Side-chain replacements in a minibinder for a ClpX-type ZB domain protein

The binder covers a surface of strands and loops, with both hydrophobic and charged side chains, on a ClpX-type ZB domain-containing protein from a Planctomycetota bacterium. It has 87 residues and meets this surface mainly through its first helix, a short strand and the loop that follows.

Target sequence: MAMPPYTIQCQACGAKASLKVASHWSDGETRELKTYSIVCDSCLDAALKMAKARHLHCQVLPGESIEPPGVWELGAGKSSGALVRRPDLENASQ

Starting binder sequence: SEEEEEIIKEIIKQQIINQTGGIWEPVEGTPVSKFPKRNLGSYEQSLEIMKQLAEQYKKEGEELALKVAEKEYEKYKKYVEKIKAID

Predicted complex (target, then binder):
């Protein structure tokens, strides 16, 4: 008894995931998050390429904005509101 | 534990991403949108998947995952109800 059965696996390779790739959306008053993928460090570049393609196809109405995909670290054992943004990782693929 | 529950929340979100190509979620502490309800269909799709996951967890005897899936379902359902109540 005692082994935790739950781990977050990278969507691409199955290794332990550590990063979330997502965009913030806003209409000037309300903010929402669109998460494209949850991946490990090794799969980040491919995940960013896919997220950028999906972001390009998002429809944006007047008064709305959707940011380019960003990267956040998953907070192991932390509440969902404690994620740390990693802007240093967001441009490495280019 | 809280740690296990947070991991399960992310696993559930990952399942929704895998089936739909992404998940929309409100940012904590922000008011509900009054302009477009354009993401409403995506939230409703997420609710359906959460319901299906809860049924699967119940069949498998995954009691903690079932608890988390039901909690996330109720959270998103309340958000959807607030969106629909906007005049």
């Amino acid at each position: 008894m005692a082994m935790p059965p739950y781990t977050i696996q990278c969507q691409a390779c199955g290794a332990k995931a550590s990063l979330k790739v997502a965009s913030h959306w806003s209409d000037g008053e309300t903010r929402e998050l669109k998460t494209y993928s949850i991946v490990c460090d090794s799969c980040l570049d491919a995940a960013l390429k896919m997220a950028k393609a999906r972001h390009l196809h998002c429809q944006v109405l007047p008064g709305e904005s959707i940011e380019p995909p960003g990267v956040w670290e998953l907070g192991a054992g932390k509440s969902s509101g404690a994620l740390v943004r990693r802007p240093d990782l967001e441009n490495a693929s280019q | 534990s809280e740690e296990e529950e947070e991991i399960i929340k992310e696993i559930i979100k990952q399942q929704i991403i895998n089936q739909t190509g992404g998940i929309w979620e409100p940012v904590e502490g922000t008011p509900v949108s009054k302009f477009p309800k354009r993401n409403l269909g995506s939230y409703e799709q997420s609710l359906e998947i959460m319901k299906q996951l809860a049924e699967q967890y119940k069949k498998e005897g995954e009691e903690l995952a079932l608890k988390v899936a039901e909690k996330e379902y109720e959270k998103y359902k309340k958000y959807v109800e607030k969106i629909k109540a906007i005049d």

All structures and binding outcomes here are computer predictions, not measurements. Each design makes replacements in the template, the best binder so far, and is compared with it.

1. What does Ile7Phe + Ser33Thr do to the starting binder? Computed binding goes down. In the template, Ile7 of the first helix rests against target Tyr6, Thr7 and Ile8, while the backbone of loop residue Ser33 hydrogen-bonds to target Thr30. The new design cannot be placed reliably on the target. Added bulk may be responsible, but neither replacement can be singled out.

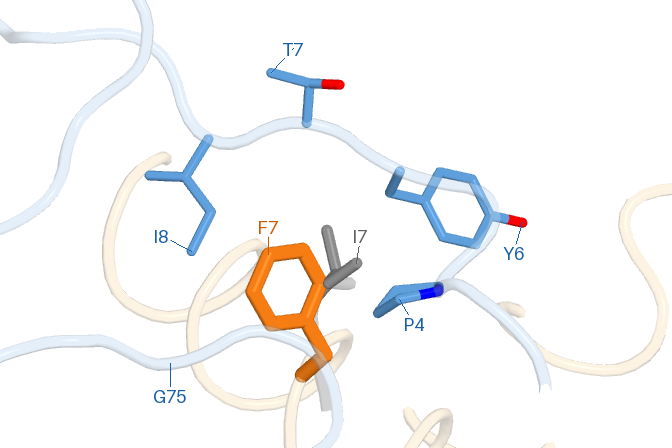
Ile7Phe is shown near target Tyr6, Thr7 and Ile8, with the old side chain gray, the new one orange and target residues blue. Throughout, dashed lines are the polar contacts of just the one model drawn; a bond that most other predictions lack is treated as absent in the text.

2. How does Trp24Asp + Ala65Tyr fare? It comes out behind in the prediction. Trp24, on the binder's strand, lies against target Trp25, Glu32 and Lys34, whereas Ala65 in the third helix only grazes target Tyr6. No dependable complex emerges. Trading a broad ring for a negative charge beside target Glu32 is a plausible cost, though the tyrosine may also contribute.

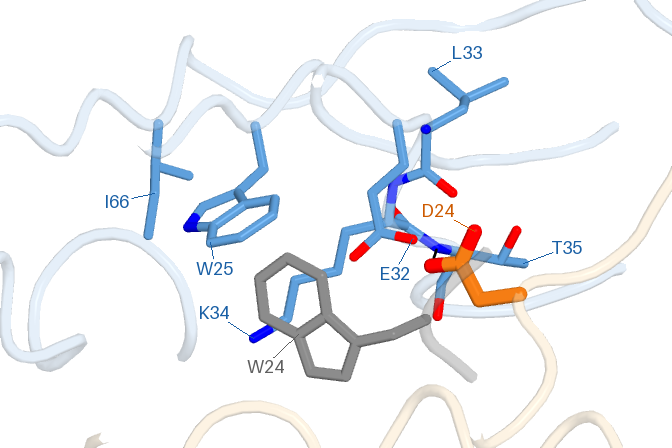
Trp24Asp is shown with target Trp25, Glu32 and Lys34.

3. What about Ser33Arg + Phe35Met in the loop? Predicted binding is about the same. Binder position 33 gives up its backbone hydrogen bond to target Thr30 and just brushes target Glu29, while the faint contact at position 35 moves from target Asp27 to Glu32. The contacts do not explain why the lost bond goes unfelt.

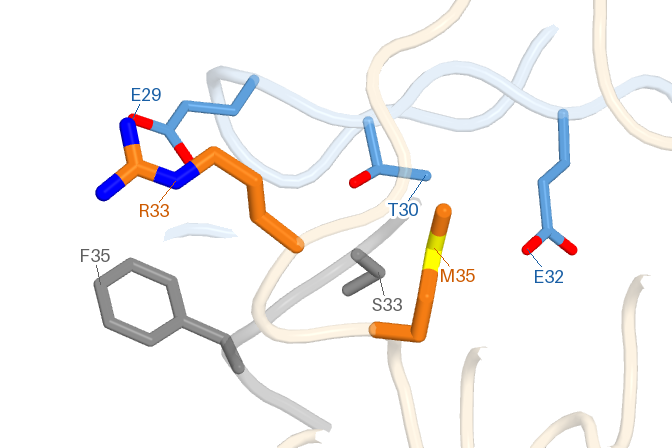
Ser33Arg + Phe35Met appears near target Glu29, Thr30 and Glu32, with the old binder laid onto the new pose.

4. Does Tyr43Arg, in the second helix, make a difference? The prediction hardly moves. The tyrosine touches and hydrogen-bonds to target Glu32, and arginine forms a salt bridge with it instead. Binder Asn39 loses its hydrogen bond to that glutamate while binder Tyr79 settles against it, so gains and losses may cancel.

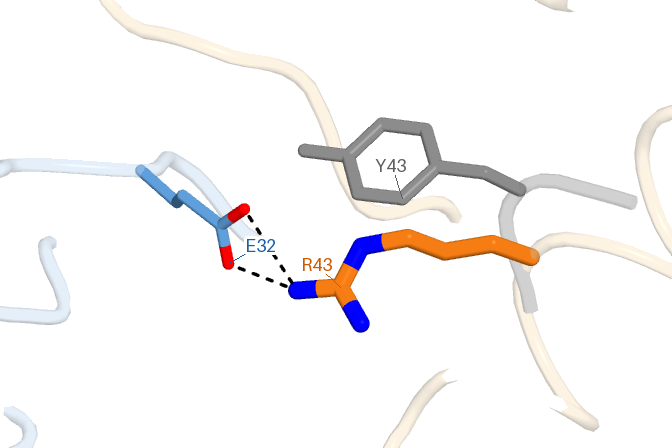
Tyr43Arg is shown beside target Glu32.

5. What follows from Val32Gln? Computed binding stays level. This loop valine only skims target Thr30, and glutamine finds no lasting partner, which suggests a peripheral position. Binder Thr30 also loses its packing against target Arg31, at no evident cost.

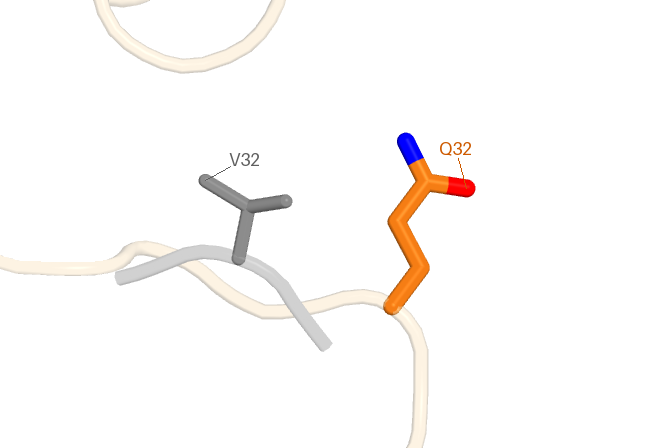
Val32Gln is shown with the old binder laid onto the new pose and no target residue near enough to draw.

6. How does Glu6Leu in the first helix compare? It is computed to be neutral. The glutamate lightly touches target Lys78 and Ser79, while leucine sits against target Gly77. Elsewhere, binder Ile17 loses contact with target Ser37, and binder Tyr79 loses its hydrogen bond to target Glu32.

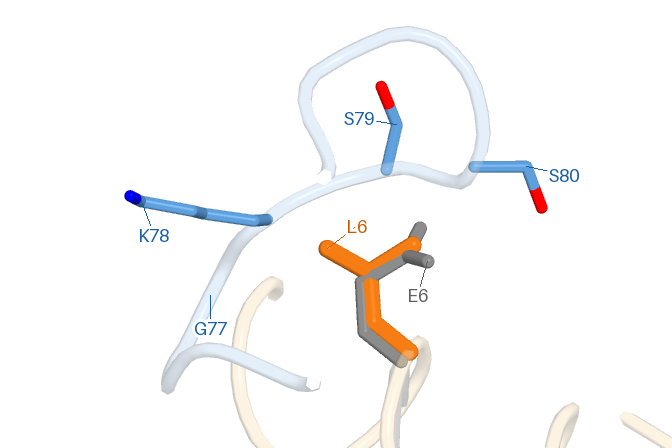
Glu6Leu is shown with target Gly77, Lys78 and Ser79.

7. What happens with Val27Thr, just past the binder's strand? The design is predicted to bind about as well as the template. Threonine, similar in shape to valine, still lies against target Arg31 and Glu32 and hydrogen-bonds to the Arg31 backbone. Binder Glu25 gains a salt bridge to target Lys20 and a hydrogen bond to target Thr35, without a net predicted benefit.

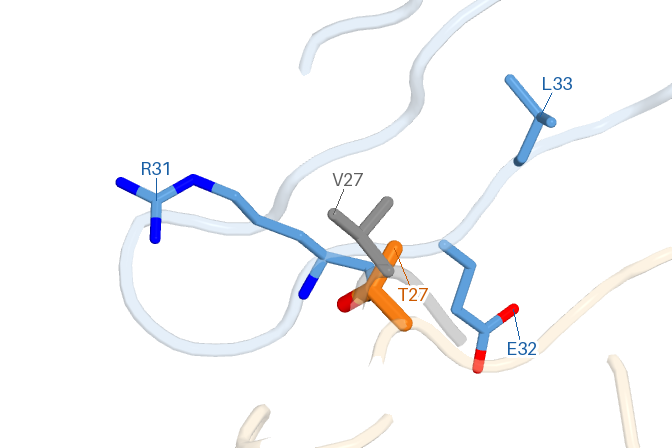
Val27Thr appears alongside target Arg31, Glu32 and Leu33.

8. And Val27Tyr + Tyr43Met? This pair is computed to be unfavorable, and its placement on the target is uncertain. Both original residues touch target Glu32, with Tyr43 also hydrogen-bonding to it and Val27 pairing with the backbone of target Arg31. Methionine cannot supply the tyrosine's polar bond, and a ring at position 27 may crowd the site, so either could be responsible.

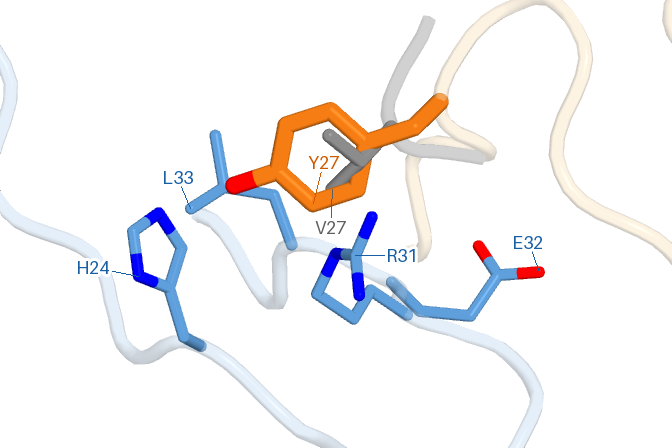
Val27Tyr is shown among target His24, Arg31, Glu32 and Leu33.

9. Where does Glu6Ile leave the binder? Computed binding is essentially unchanged, and the starting binder remains the template. Like leucine, isoleucine exchanges glancing contacts with target Lys78 and Ser79 for packing against Gly77. A hydrophobic side chain seems to earn little here.

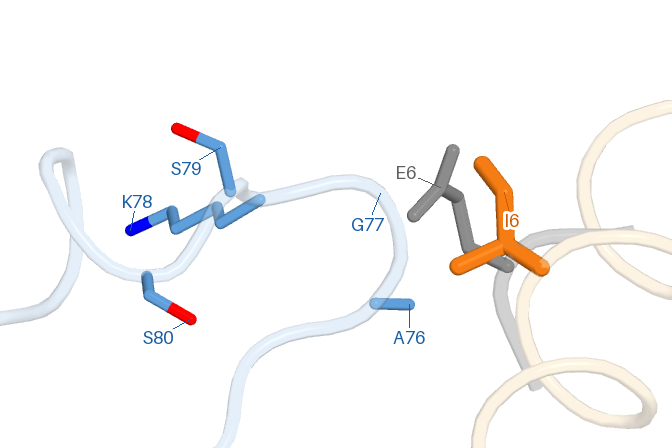
Glu6Ile is shown beside the target stretch from Ala76 to Ser80.

10. What is the effect of Glu3Ser + Phe35Gln? The design comes out ahead in the prediction and becomes the template. Early in the first helix, serine keeps only a trace of the glutamate's contact with target Gly77. In the loop, glutamine rests against target Asp27, which phenylalanine scarcely reaches. Binder Ser33 and Tyr79 gain packing against target Glu29 and Glu32, respectively. An amide plausibly suits this acidic patch better than a nonpolar ring, although the replacements are not tested separately.

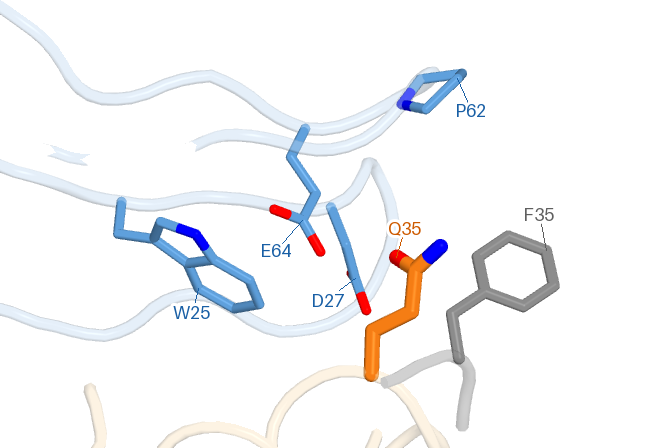
Phe35Gln is shown with target Trp25, Asp27, Pro62 and Glu64.

11. How does Ser3Glu + Val27Met perform? It ties with the template in the prediction and is not kept. The restored glutamate grazes target Ala76 rather than Gly77. Methionine preserves the valine's contacts and reaches target His24, while binder Trp24 loses its packing against target Glu32. This hints that Gln35 matters more than Ser3, though the methionine could mask a loss.

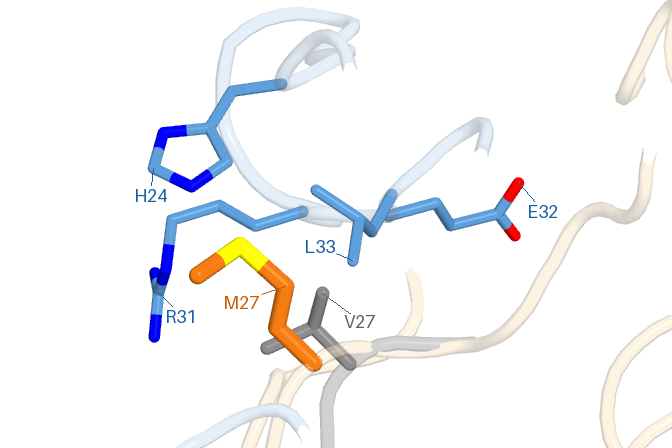
Val27Met appears with target His24, Arg31, Glu32 and Leu33.

12. What does Glu25Ile do in the binder's strand? Computed binding goes down sharply, and no trustworthy bound arrangement remains. Glu25 lies against target Leu33 and pairs with it backbone to backbone. Isoleucine could in principle keep that bond, so the cause may be its branched shape or the loss of negative charge near target Lys20.

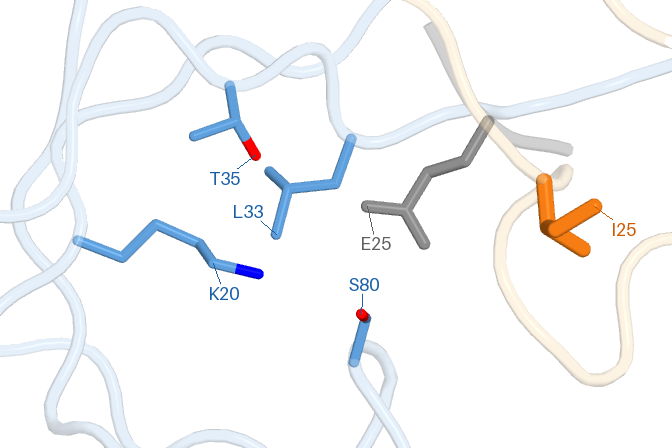
Glu25Ile is shown with target Lys20, Leu33, Thr35 and Ser80.

13. What comes of Pro31Lys in the loop? It is predicted to bind better, and the lysine is carried forward. Position 31 keeps its backbone hydrogen bond to target Thr30 and now leans on target Glu29, although binder Gln14 loses its packing against target Ile38. A positive side chain probably suits this acidic target loop, even without a modelled salt bridge, and removing proline may also relax the backbone.

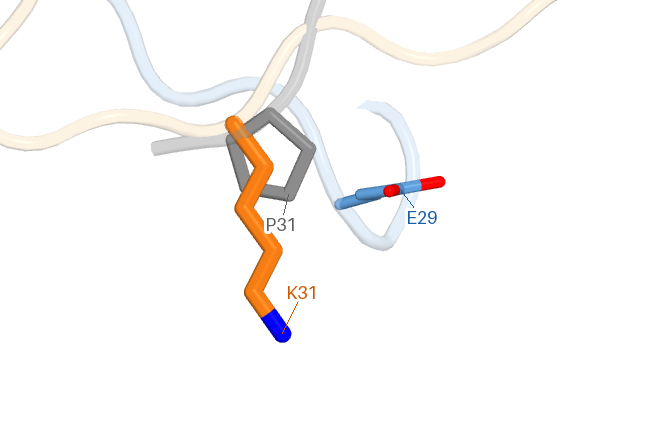
Pro31Lys is shown next to target Glu29.

14. How does the first helix respond to Ile7Phe + Gln14Leu? The design is predicted to bind worse. Phenylalanine keeps contact with target Ile8 and reaches Ala76, but leaves target Tyr6 and Thr7. Leucine still touches target Gln11 but cannot make the glutamine's hydrogen bonds to the backbone of target Gln9 and Ile38. Both designs containing Ile7Phe fall behind, which casts suspicion on it without isolating it.

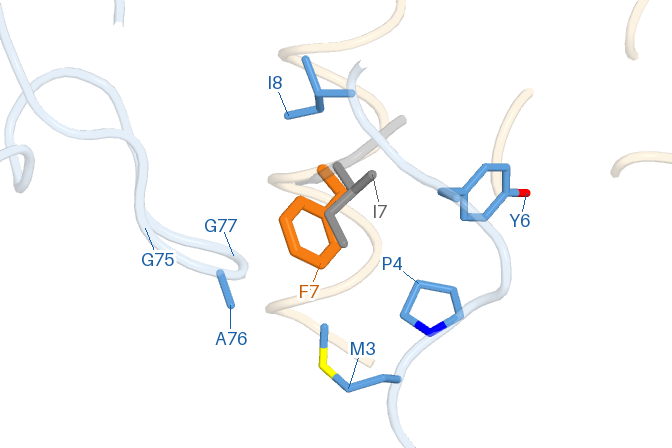
Ile7Phe is shown among target Tyr6, Ile8 and Ala76.

15. What about Ile17Val + Glu28Leu? It comes out far behind in the prediction. Ile17, in the first helix, nestles against target Thr35, Ser37 and Ile38, and the shorter valine hardly reaches that strand. In the loop, leucine loses the glutamate's faint contact with target Arg31, and binder Lys31 parts from target Glu29. Looser packing is a plausible cause, but a disturbed loop may share the blame.

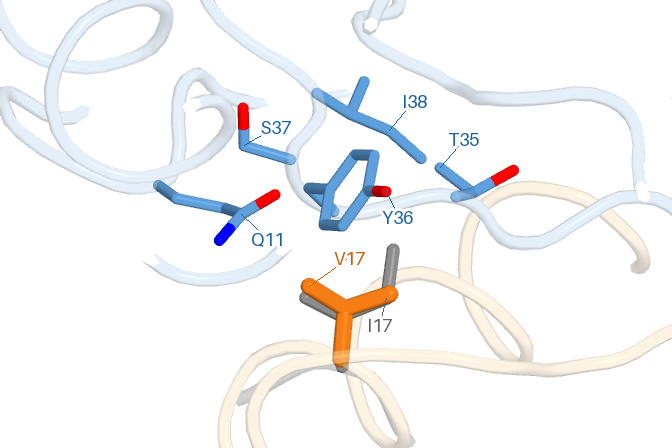
Ile17Val is shown with target Gln11, Thr35, Tyr36, Ser37 and Ile38.

16. What results from Gln14Ser + Ile23Val? Computed binding goes up, and both replacements are kept. Serine gives up the glutamine's bonds to the backbone of target Gln9 and Ile38, and instead hydrogen-bonds to target Gln11 through both side chain and backbone. In the strand, Val23 retains the backbone pairing with target Thr35. Binder Ile11 gains contact with target Ile8, so a small polar residue may let the helix seat more closely, though the credit belongs to the pair.

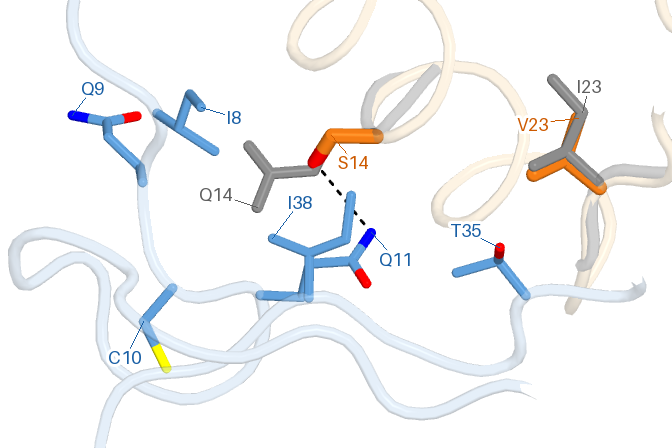
Gln14Ser + Ile23Val is shown with target Ile8, Gln9, Gln11, Thr35 and Ile38.

Design 16 is the best overall and is predicted to bind far better than the starting binder, with a confidently modelled interface. It carries Glu3Ser + Gln14Ser + Ile23Val + Pro31Lys + Phe35Gln.

Final binder sequence: SESEEEIIKEIIKSQIINQTGGVWEPVEGTKVSKQPKRNLGSYEQSLEIMKQLAEQYKKEGEELALKVAEKEYEKYKKYVEKIKAID

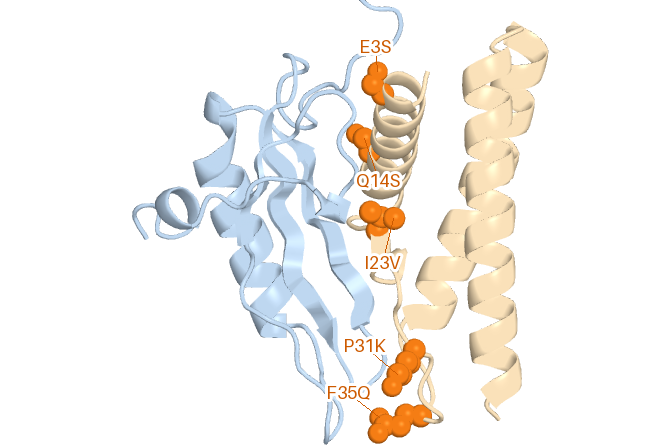
The final complex is shown with the target pale blue, the binder pale orange and the side chains that differ from the start as orange spheres.

Against this target, the predictions favor a helix whose isoleucines at positions 7, 8 and 11 cover target Tyr6 to Ile8, with binder Ile17 reaching target Thr35 to Ile38 and a small polar residue at position 14 facing target Gln11. Binder positions 23, 25 and 27 pair with the backbone of target Thr35, Leu33 and Arg31. This stretch does best with tryptophan at 24 and glutamate at 25, while 27 accepts valine, threonine or, apparently, methionine. Near target Asp27 and Glu29, the favored loop carries polar or positive side chains such as binder Lys31 and Gln35, and target Glu32 is served by a hydrogen-bond donor, tyrosine or arginine, at binder position 43.

Binder positions 6 and 32 seem indifferent to the replacements tried. The clearest thing to avoid is isoleucine at 25. On the weaker evidence of paired replacements, the predictions also discourage aromatic rings at 7 or 27, a shorter side chain at 17, aspartate at 24, and nonpolar residues at 14 or 43.